# Interface edits in a minibinder against yeast m7GpppN-mRNA hydrolase

The target is the Nudix hydrolase domain of m7GpppN-mRNA hydrolase from *Saccharomyces cerevisiae*.

Target sequence: KSIPVRGAAIFNENLSKILLVQGTESDSWSFPRGKISKDENDIDCCIREVKEEIGFDLTDYIDDNQFIERNIQGKNYKIFLISGVSEVFNFKPQVRNEIDKIEWFDFKKISKTMYKSNIKYYLINSMM

Starting binder sequence: DIEELLEELFDAADEVDENDSPESIERIRRLAERLEEASGGKIVIRFLDNKKGRAALARILKFFLSP

A model of the two together, with the target as the first chain:
């Protein structure tokens, strides 16, 4: 069985935008996320991975009762739903060579273009 | 049956996005429970009963059924 993945769907204060990341070897945009480490719980994993990938501490935002969880081809994904994150925060990867871009996307524009665009949204469509 | 439950969940989420009422919130909660049962636990949805939490859920749920 595959190691579970934890991540976050991060919205701004008025819920008009979602924060996505693009890995250094990918042209797809996705949720910040990663695999659980040995003896790590779901919330700690999400906080650690998001801090590593975008430099933001979710400790005061994350809640164990706010998520969407899916099992896809034997892999368990849990994406915590996070709101109220400031757009002016200076998001930066904290680890080298994993994340190339971090950007805010207009959520309504994404939903309208998901099936009509060359922009690839890994896991967003599959999680839905 | 899963597809039908997802369609009902989208309708309920769209209602909350437009009109945040206790009845519409409880409808979402019941549909999420039925979806979890019908999927054999492969789809689990949890949300907080506060305005920002419900709105975030409604935003994400719109992607489940987008054509």
């Amino acid at each position: 069985k595959s190691i579970p993945v934890r991540g976050a769907a991060i919205f701004n204060e008025n819920l008009s935008k979602i924060l996505l990341v693009q890995g250094t070897e990918s042209d797809s945009w996705s949720f910040p996320r990663g695999k659980i480490s040995k003896d790590e719980n779901d919330i700690d994993c999400c906080i650690r991975e998001v801090k590593e990938e975008i430099g933001f501490d979710l400790t005061d935002y994350i809640d164990d009762n706010q998520f969407i969880e899916r099992n896809i081809q034997g892999k368990n994904y849990k994406i915590f739903l996070i709101s109220g994150v400031s757009e002016v925060f200076n998001f930066k990867p904290q680890v080298r060579n994993e994340i190339d871009k971090i950007e805010w996307f207009d959520f309504k524009k994404i939903s309208k273009t998901m099936y009509k665009s060359n922009i690839k949204y890994y896991l967003i469509n599959s999680m839905m | 049956d899963i597809e039908e439950l997802l369609e009902e969940l989208f309708d309920a989420a769209d209602e909350v996005d437009e009109n945040d009422s206790p009845e519409s919130i409880e409808r979402i909660r019941r549909l999420a429970e039925r979806l979890e049962e019908a999927s054999g636990g492969k789809i689990v949805i949890r949300f907080l009963d506060n305005k920002k939490g419900r709105a975030a859920l409604a935003r994400i749920l719109k992607f489940f059924l987008s054509p």

All structures and outcomes described here are computed predictions, and none has been measured experimentally.

## Design 1: V44I and G53H

The starting binder is the first template, the design to which edits are applied. With V44I in its strand and G53H in its third helix, predicted binding is essentially unchanged. Ile44, β-branched like valine and suited to a strand, keeps the contact with target Phe67 and the backbone hydrogen bond with target Glu69. His53 loses glycine's backbone hydrogen bond to target Gln66, and the binder shifts on the surface. Neither edit is kept.

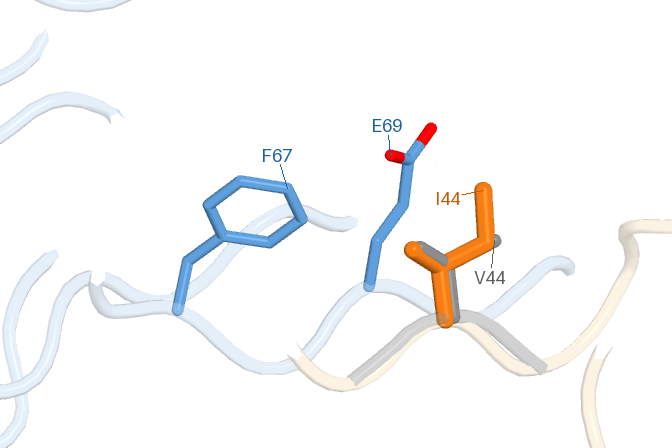
V44I beside target Phe67 and Glu69, with the old side chain in gray, the new one in orange and target residues in blue. These views use one predicted model apiece and draw its polar contacts as dashes; only those that persist from model to model count as bonds in the text.

## Design 2: S24T, V44E, I45V and L48I

Combining S24T in the second helix, V44E and I45V in the strand and L48I in the following loop greatly reduces predicted binding. The binder can no longer be placed reliably, so any explanation rests on the old contacts. Glu44 would bring a negative charge near target Glu69, and Val45 would offer less hydrophobic surface to target Ile68. Binder Leu48 lies against target Asp63 and Gln66, while Ser24 has no stable partner. The effects cannot be separated, and the template stays.

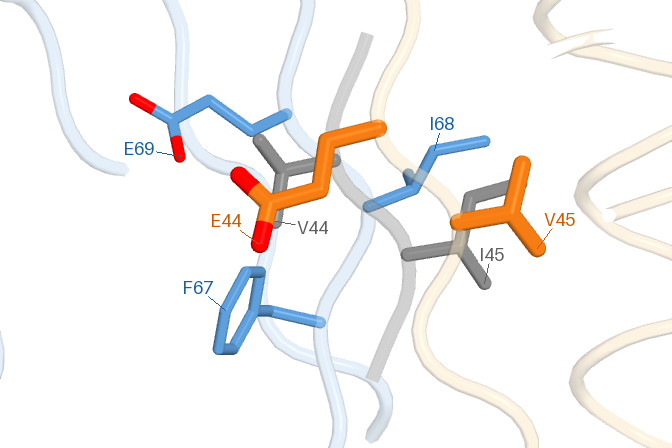
V44E and I45V with target Phe67, Ile68 and Glu69.

## Design 3: L48R and R59H

The loop edit L48R and the third-helix edit R59H are together predicted to be harmless, though without benefit. Arg48 keeps the backbone hydrogen bond to target Gln66 and adds a salt bridge with target Asp63. His59 gives up arginine's hydrogen bond to the backbone of target Leu15 for one to target Ser111. Binder Phe47 also loses its backbone pairing with target Asn65. Gains and losses may cancel, and the template is retained.

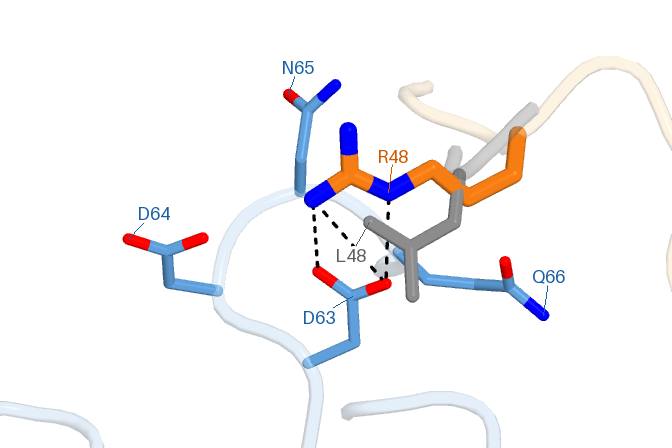
L48R with target Asp63, Asp64, Asn65 and Gln66.

## Design 4: K42W, L48H, I60L and F63L

This design, with K42W and L48H in the loops flanking the strand and I60L and F63L in the third helix, scores below the template. Trp42 preserves the backbone pairing with target Asn71, and His48 hydrogen-bonds to target Asp63. On the target's hydrophobic surface, binder Leu60 trades Ala9 for Leu123, and the smaller binder Leu63 no longer reaches Ile124. A poorer fit of the helix is plausible but not established. The edits are discarded.

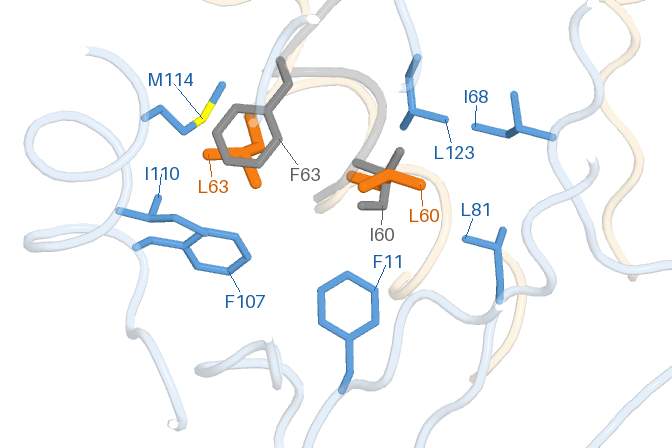
I60L and F63L among target Phe11, Ile68, Leu81, Phe107, Ile110, Met114 and Leu123.

## Design 5: E26R, I45V, F47L and L48I

The modelled interaction gets weaker with E26R in the second helix, I45V in the strand, and F47L and L48I in the loop. No dependable arrangement of the complex emerges. In the template, Glu26 makes no lasting contact, whereas Ile45, Phe47 and Leu48 meet target Ile68, Asn65 and Gln66, respectively. I45V and L48I also occur in design 2, which casts suspicion on them without separating the two. The template remains as it is.

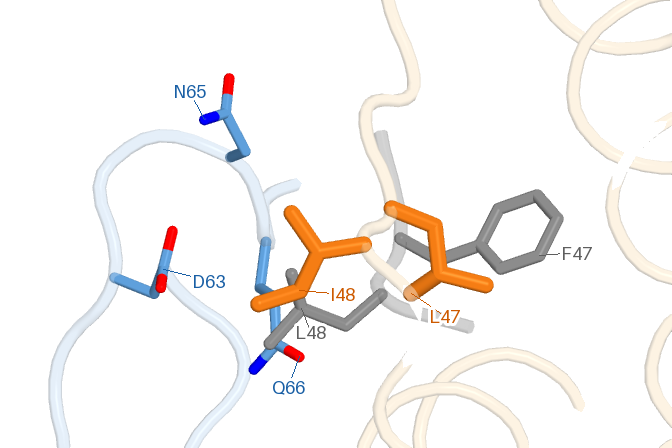
L48I and F47L near target Asp63, Asn65 and Gln66.

## Design 6: I60L and P67Q

I60L in the third helix, paired with P67Q at the C-terminus, probably reduces predicted binding. Leu60 still meets target Phe11 and Leu81 and gains Phe107, but loses Ala9 and Ile68. Binder Gln67 reaches target Arg70 and Ile124, where proline has no regular partner. Leucine branches farther from the backbone than isoleucine and may suit this hydrophobic site less well. Neither edit is carried forward.

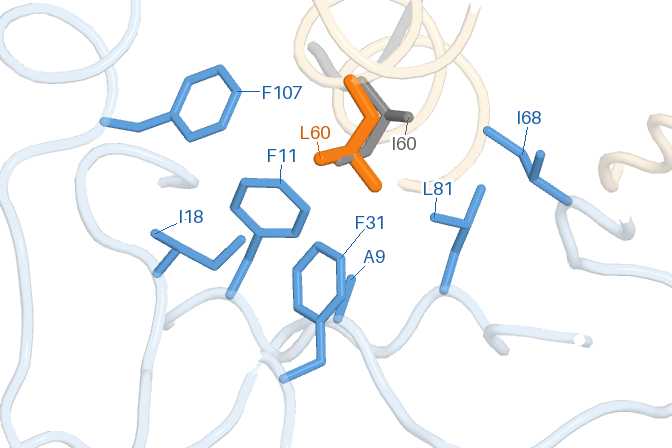
I60L among target Ala9, Phe11, Ile18, Phe31, Ile68, Leu81 and Phe107.

## Design 7: V44R, F47L, L48S and A56G

Predicted binding is about the same after V44R in the strand, F47L and L48S in the loop and A56G in the third helix. Arg44 adds a salt bridge to its backbone pairing with target Glu69. Meanwhile, Leu47 and Ser48 lose the backbone hydrogen bonds to target Asn65 and Gln66, and Gly56 lacks the methyl group that rests on target Phe11. The binder shifts, and the new charge pair may offset these losses. The template is not replaced.

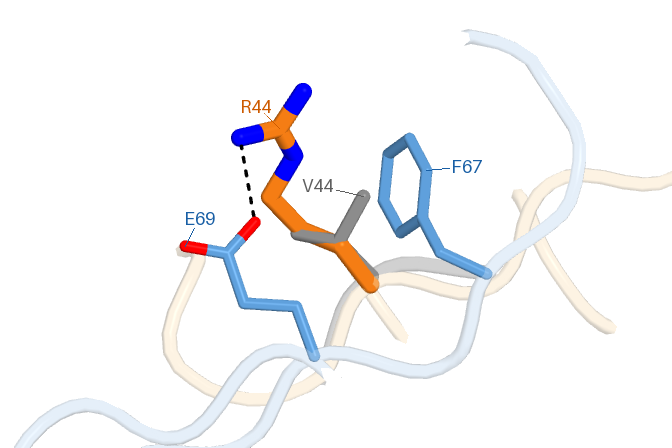
V44R beside target Phe67 and Glu69.

## Design 8: K42L, R46Q, I60L and F64Y

Taken together, K42L before the strand, R46Q within it, and I60L and F64Y in the third helix are predicted to be very harmful. The binder's position becomes uncertain. In the template, Lys42 pairs with target Asn71, Arg46 lies along target Asn65 and Phe67, and both Ile60 and Phe64 contact target Ile68. Shortening residue 46, reshaping residue 60 or bringing a tyrosine hydroxyl into a largely nonpolar site could each contribute. All four edits are dropped.

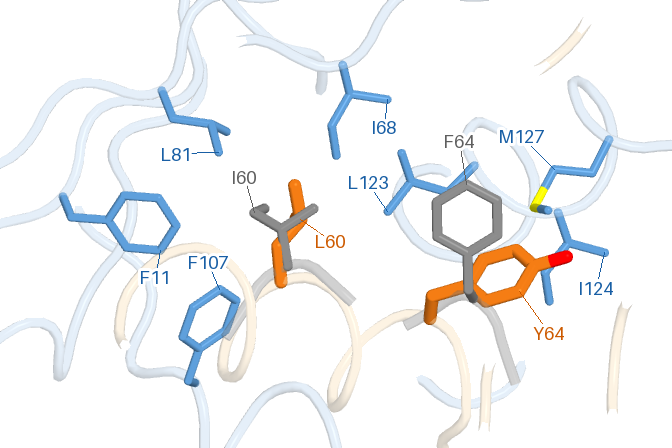
I60L and F64Y with target Phe11, Ile68, Leu81, Phe107, Leu123, Ile124 and Met127.

## Design 9: I43R, I45L, G53S and R59M

With I43R and I45L in the strand and G53S and R59M in the third helix, the design scores far below the template. Its contacts are too uncertain to interpret. Methionine cannot replace the hydrogen bond from binder Arg59 to the backbone of target Leu15. The strand also loses two β-branched residues, including Ile45, which rests on target Ile68. Either change could matter, and the template stays.

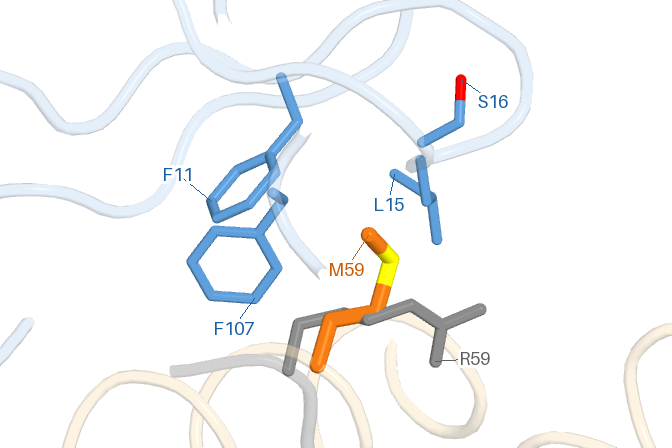
R59M near target Phe11, Leu15, Ser16 and Phe107.

## Design 10: K42D and L65F

Predicted binding is improved by K42D in the loop before the strand together with L65F at the end of the third helix. Asp42 makes the same contacts with target Asn71 as lysine. Phe65 lies against target Arg70, whereas leucine has no persistent partner. An aromatic face suits arginine's flat, charged group, which may explain the gain, although the charge reversal at position 42 could also contribute. This design becomes the template.

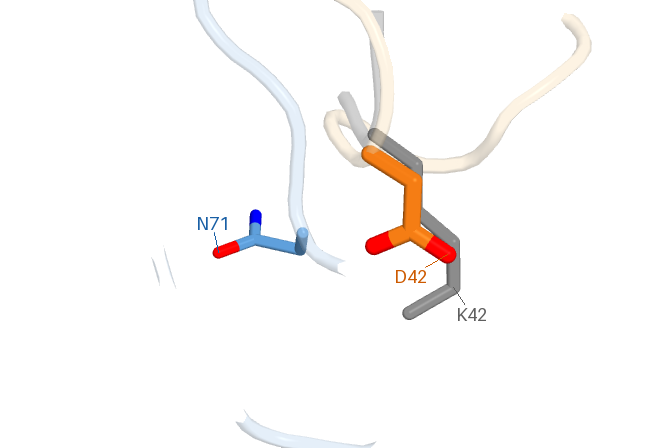
K42D beside target Asn71.

## Design 11: D42K and F65I

The reversion D42K, combined with F65I, weakens the modelled interaction. Lys42 still pairs with target Asn71, but Ile65 loses the contact with target Arg70, and binder Ile60 withdraws from target Ala9, Phe31 and Leu81. This fits a role for the aromatic ring, though positions 42 and 65 again change together. The template keeps Asp42 and Phe65.

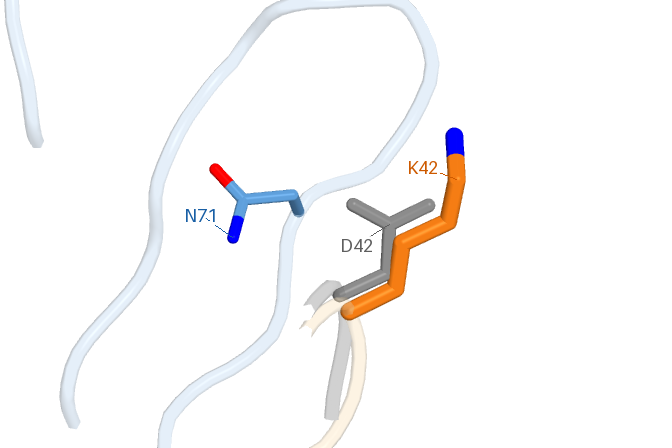
D42K beside target Asn71.

## Design 12: I28L and P67Q

I28L in the second helix and P67Q at the C-terminus are jointly predicted to be helpful. The contacts do little to explain this. Residue 28 has no consistent target partner before or after, and Gln67 only grazes target Tyr115 and Lys120, although binder Lys52 gains a hydrogen bond to the backbone of target Glu13. The result suggests that I60L is the likelier liability in design 6. Both edits enter the template.

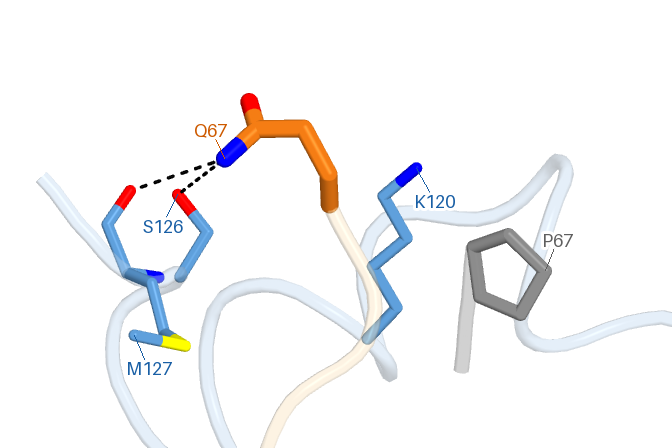
P67Q, with the old binder superimposed on the new placement, near target Lys120, Ser126 and Met127.

## Design 13: L48P, K52E, G53S and F63L

The design carrying L48P in the loop and K52E, G53S and F63L in the third helix scores above the template. Pro48 stays against target Gln66 but loses leucine's backbone hydrogen bond to it, perhaps stiffening the loop in exchange. Ser53 offers Gln66 a side-chain hydrogen bond in place of glycine's backbone one. Residue 52 moves from target Glu13 to Ser83. Binder Leu63 keeps target Phe107 and exchanges Ser111 and Met114 for Ile110, a suitable nonpolar partner. No single edit can be credited, and all four are carried forward.

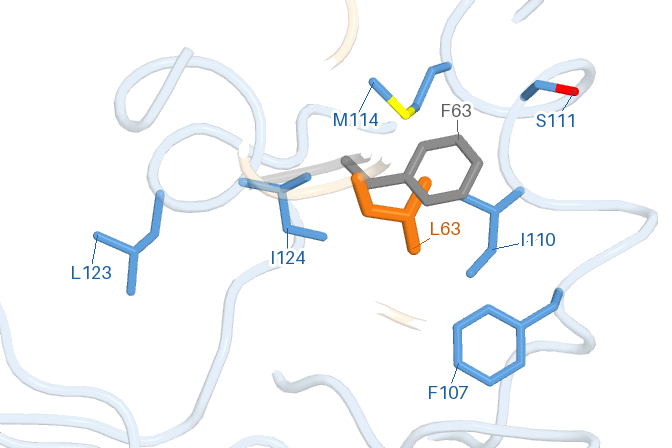
F63L among target Phe107, Ile110, Ser111, Met114, Leu123 and Ile124.

## Design 14: V44R, E52K, F65V and Q67P

V44R in the strand, E52K and F65V in the third helix and the terminal Q67P make the modelled interaction much weaker. Arg44 again forms a salt bridge with target Glu69 but leaves Phe67, while binder Lys52 still touches target Ser83. Val65 loses target Arg70 and pairs with the backbone of target Tyr122 and Leu123, and binder Pro67 settles against target Tyr121 and Tyr122. Binder Arg46 and Phe47 both lose target Asn65, so the new C-terminal contacts may come at the strand's expense. The template is retained.

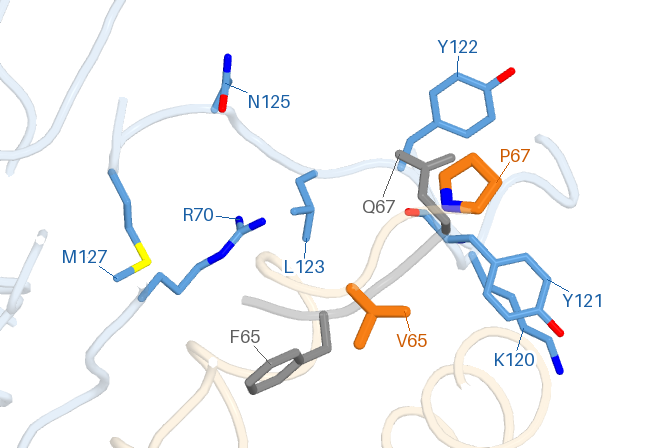
F65V and Q67P with target Arg70, Lys120, Tyr121, Tyr122 and Leu123.

## Design 15: D42K, S53G, S66P and Q67P

Three reversions, D42K, S53G and Q67P, together with S66P in the tail, sharply reduce predicted binding. Lys42 keeps the backbone pairing with target Asn71 but lacks the additional hydrogen bond that Asp42 makes in this template. Gly53 loses serine's hydrogen bond to target Gln66. Both prolines contact target Tyr115, while binder Ala56 and Ile60 lose target Phe11 and Ile18, respectively. The added tail contacts apparently do not compensate, and the edits are not kept.

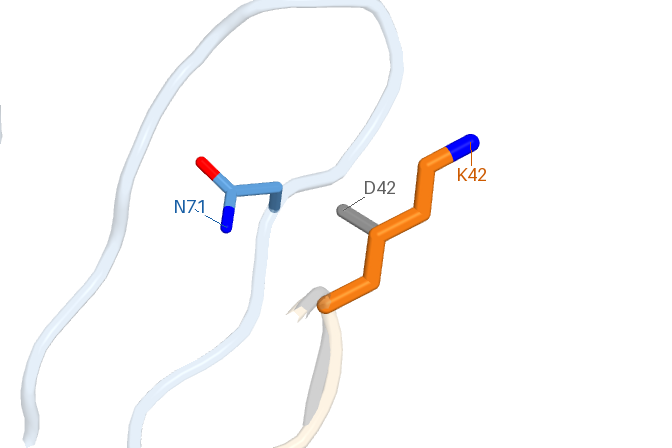
D42K next to target Asn71.

## The resulting binder: I28L, K42D, L48P, K52E, G53S, F63L, L65F and P67Q

Design 13 is the best overall, combining its own edits with those of designs 10 and 12. It scores far above the starting binder, and its interface is predicted with confidence.

Final binder sequence: DIEELLEELFDAADEVDENDSPESIERLRRLAERLEEASGGDIVIRFPDNKESRAALARILKLFFSQ

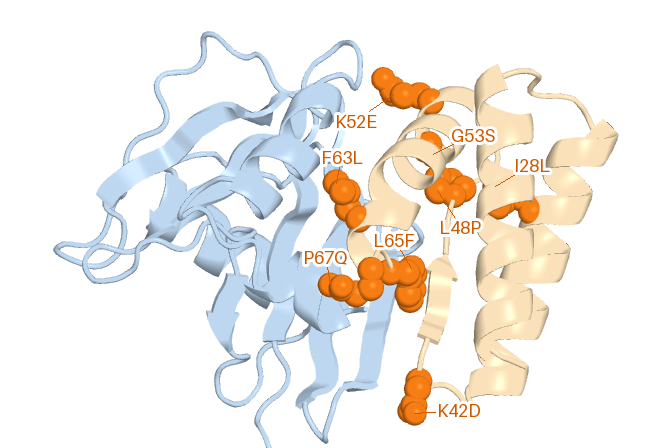
The whole final complex, with the target in pale blue, the binder in pale orange and side chains that differ from the start as orange spheres.

## What the predictions favor

The predictions favor a binder whose residues 42, 44, 46 and 47 pair through the backbone with target Asn71, Glu69, Phe67 and Asn65. Isoleucine is preferred at position 45, against target Ile68. Position 44 accepts valine or isoleucine, and position 48 tolerates varied side chains, including proline. Designs that add salt bridges at these two positions show no net gain.

The third helix supplies the hydrophobic surface. Binder Ala56, Leu57, Ile60, Leu63 and Phe64 cover a target patch that includes Phe11, Ile68, Leu81, Phe107 and Ile110. Around it, the favored combination has aspartate at 42 for target Asn71, serine at 53 for target Gln66, arginine at 59 for the backbone of target Asn14 and Leu15, and an aromatic ring at 65 for target Arg70.

Because every design changes several residues, these preferences are inferences. With that limit, the predictions favor leaving Ile45 in place, avoiding leucine at 60 and aliphatic residues at 65, and preserving the strand and helix contacts rather than trading them for new ones at the tail.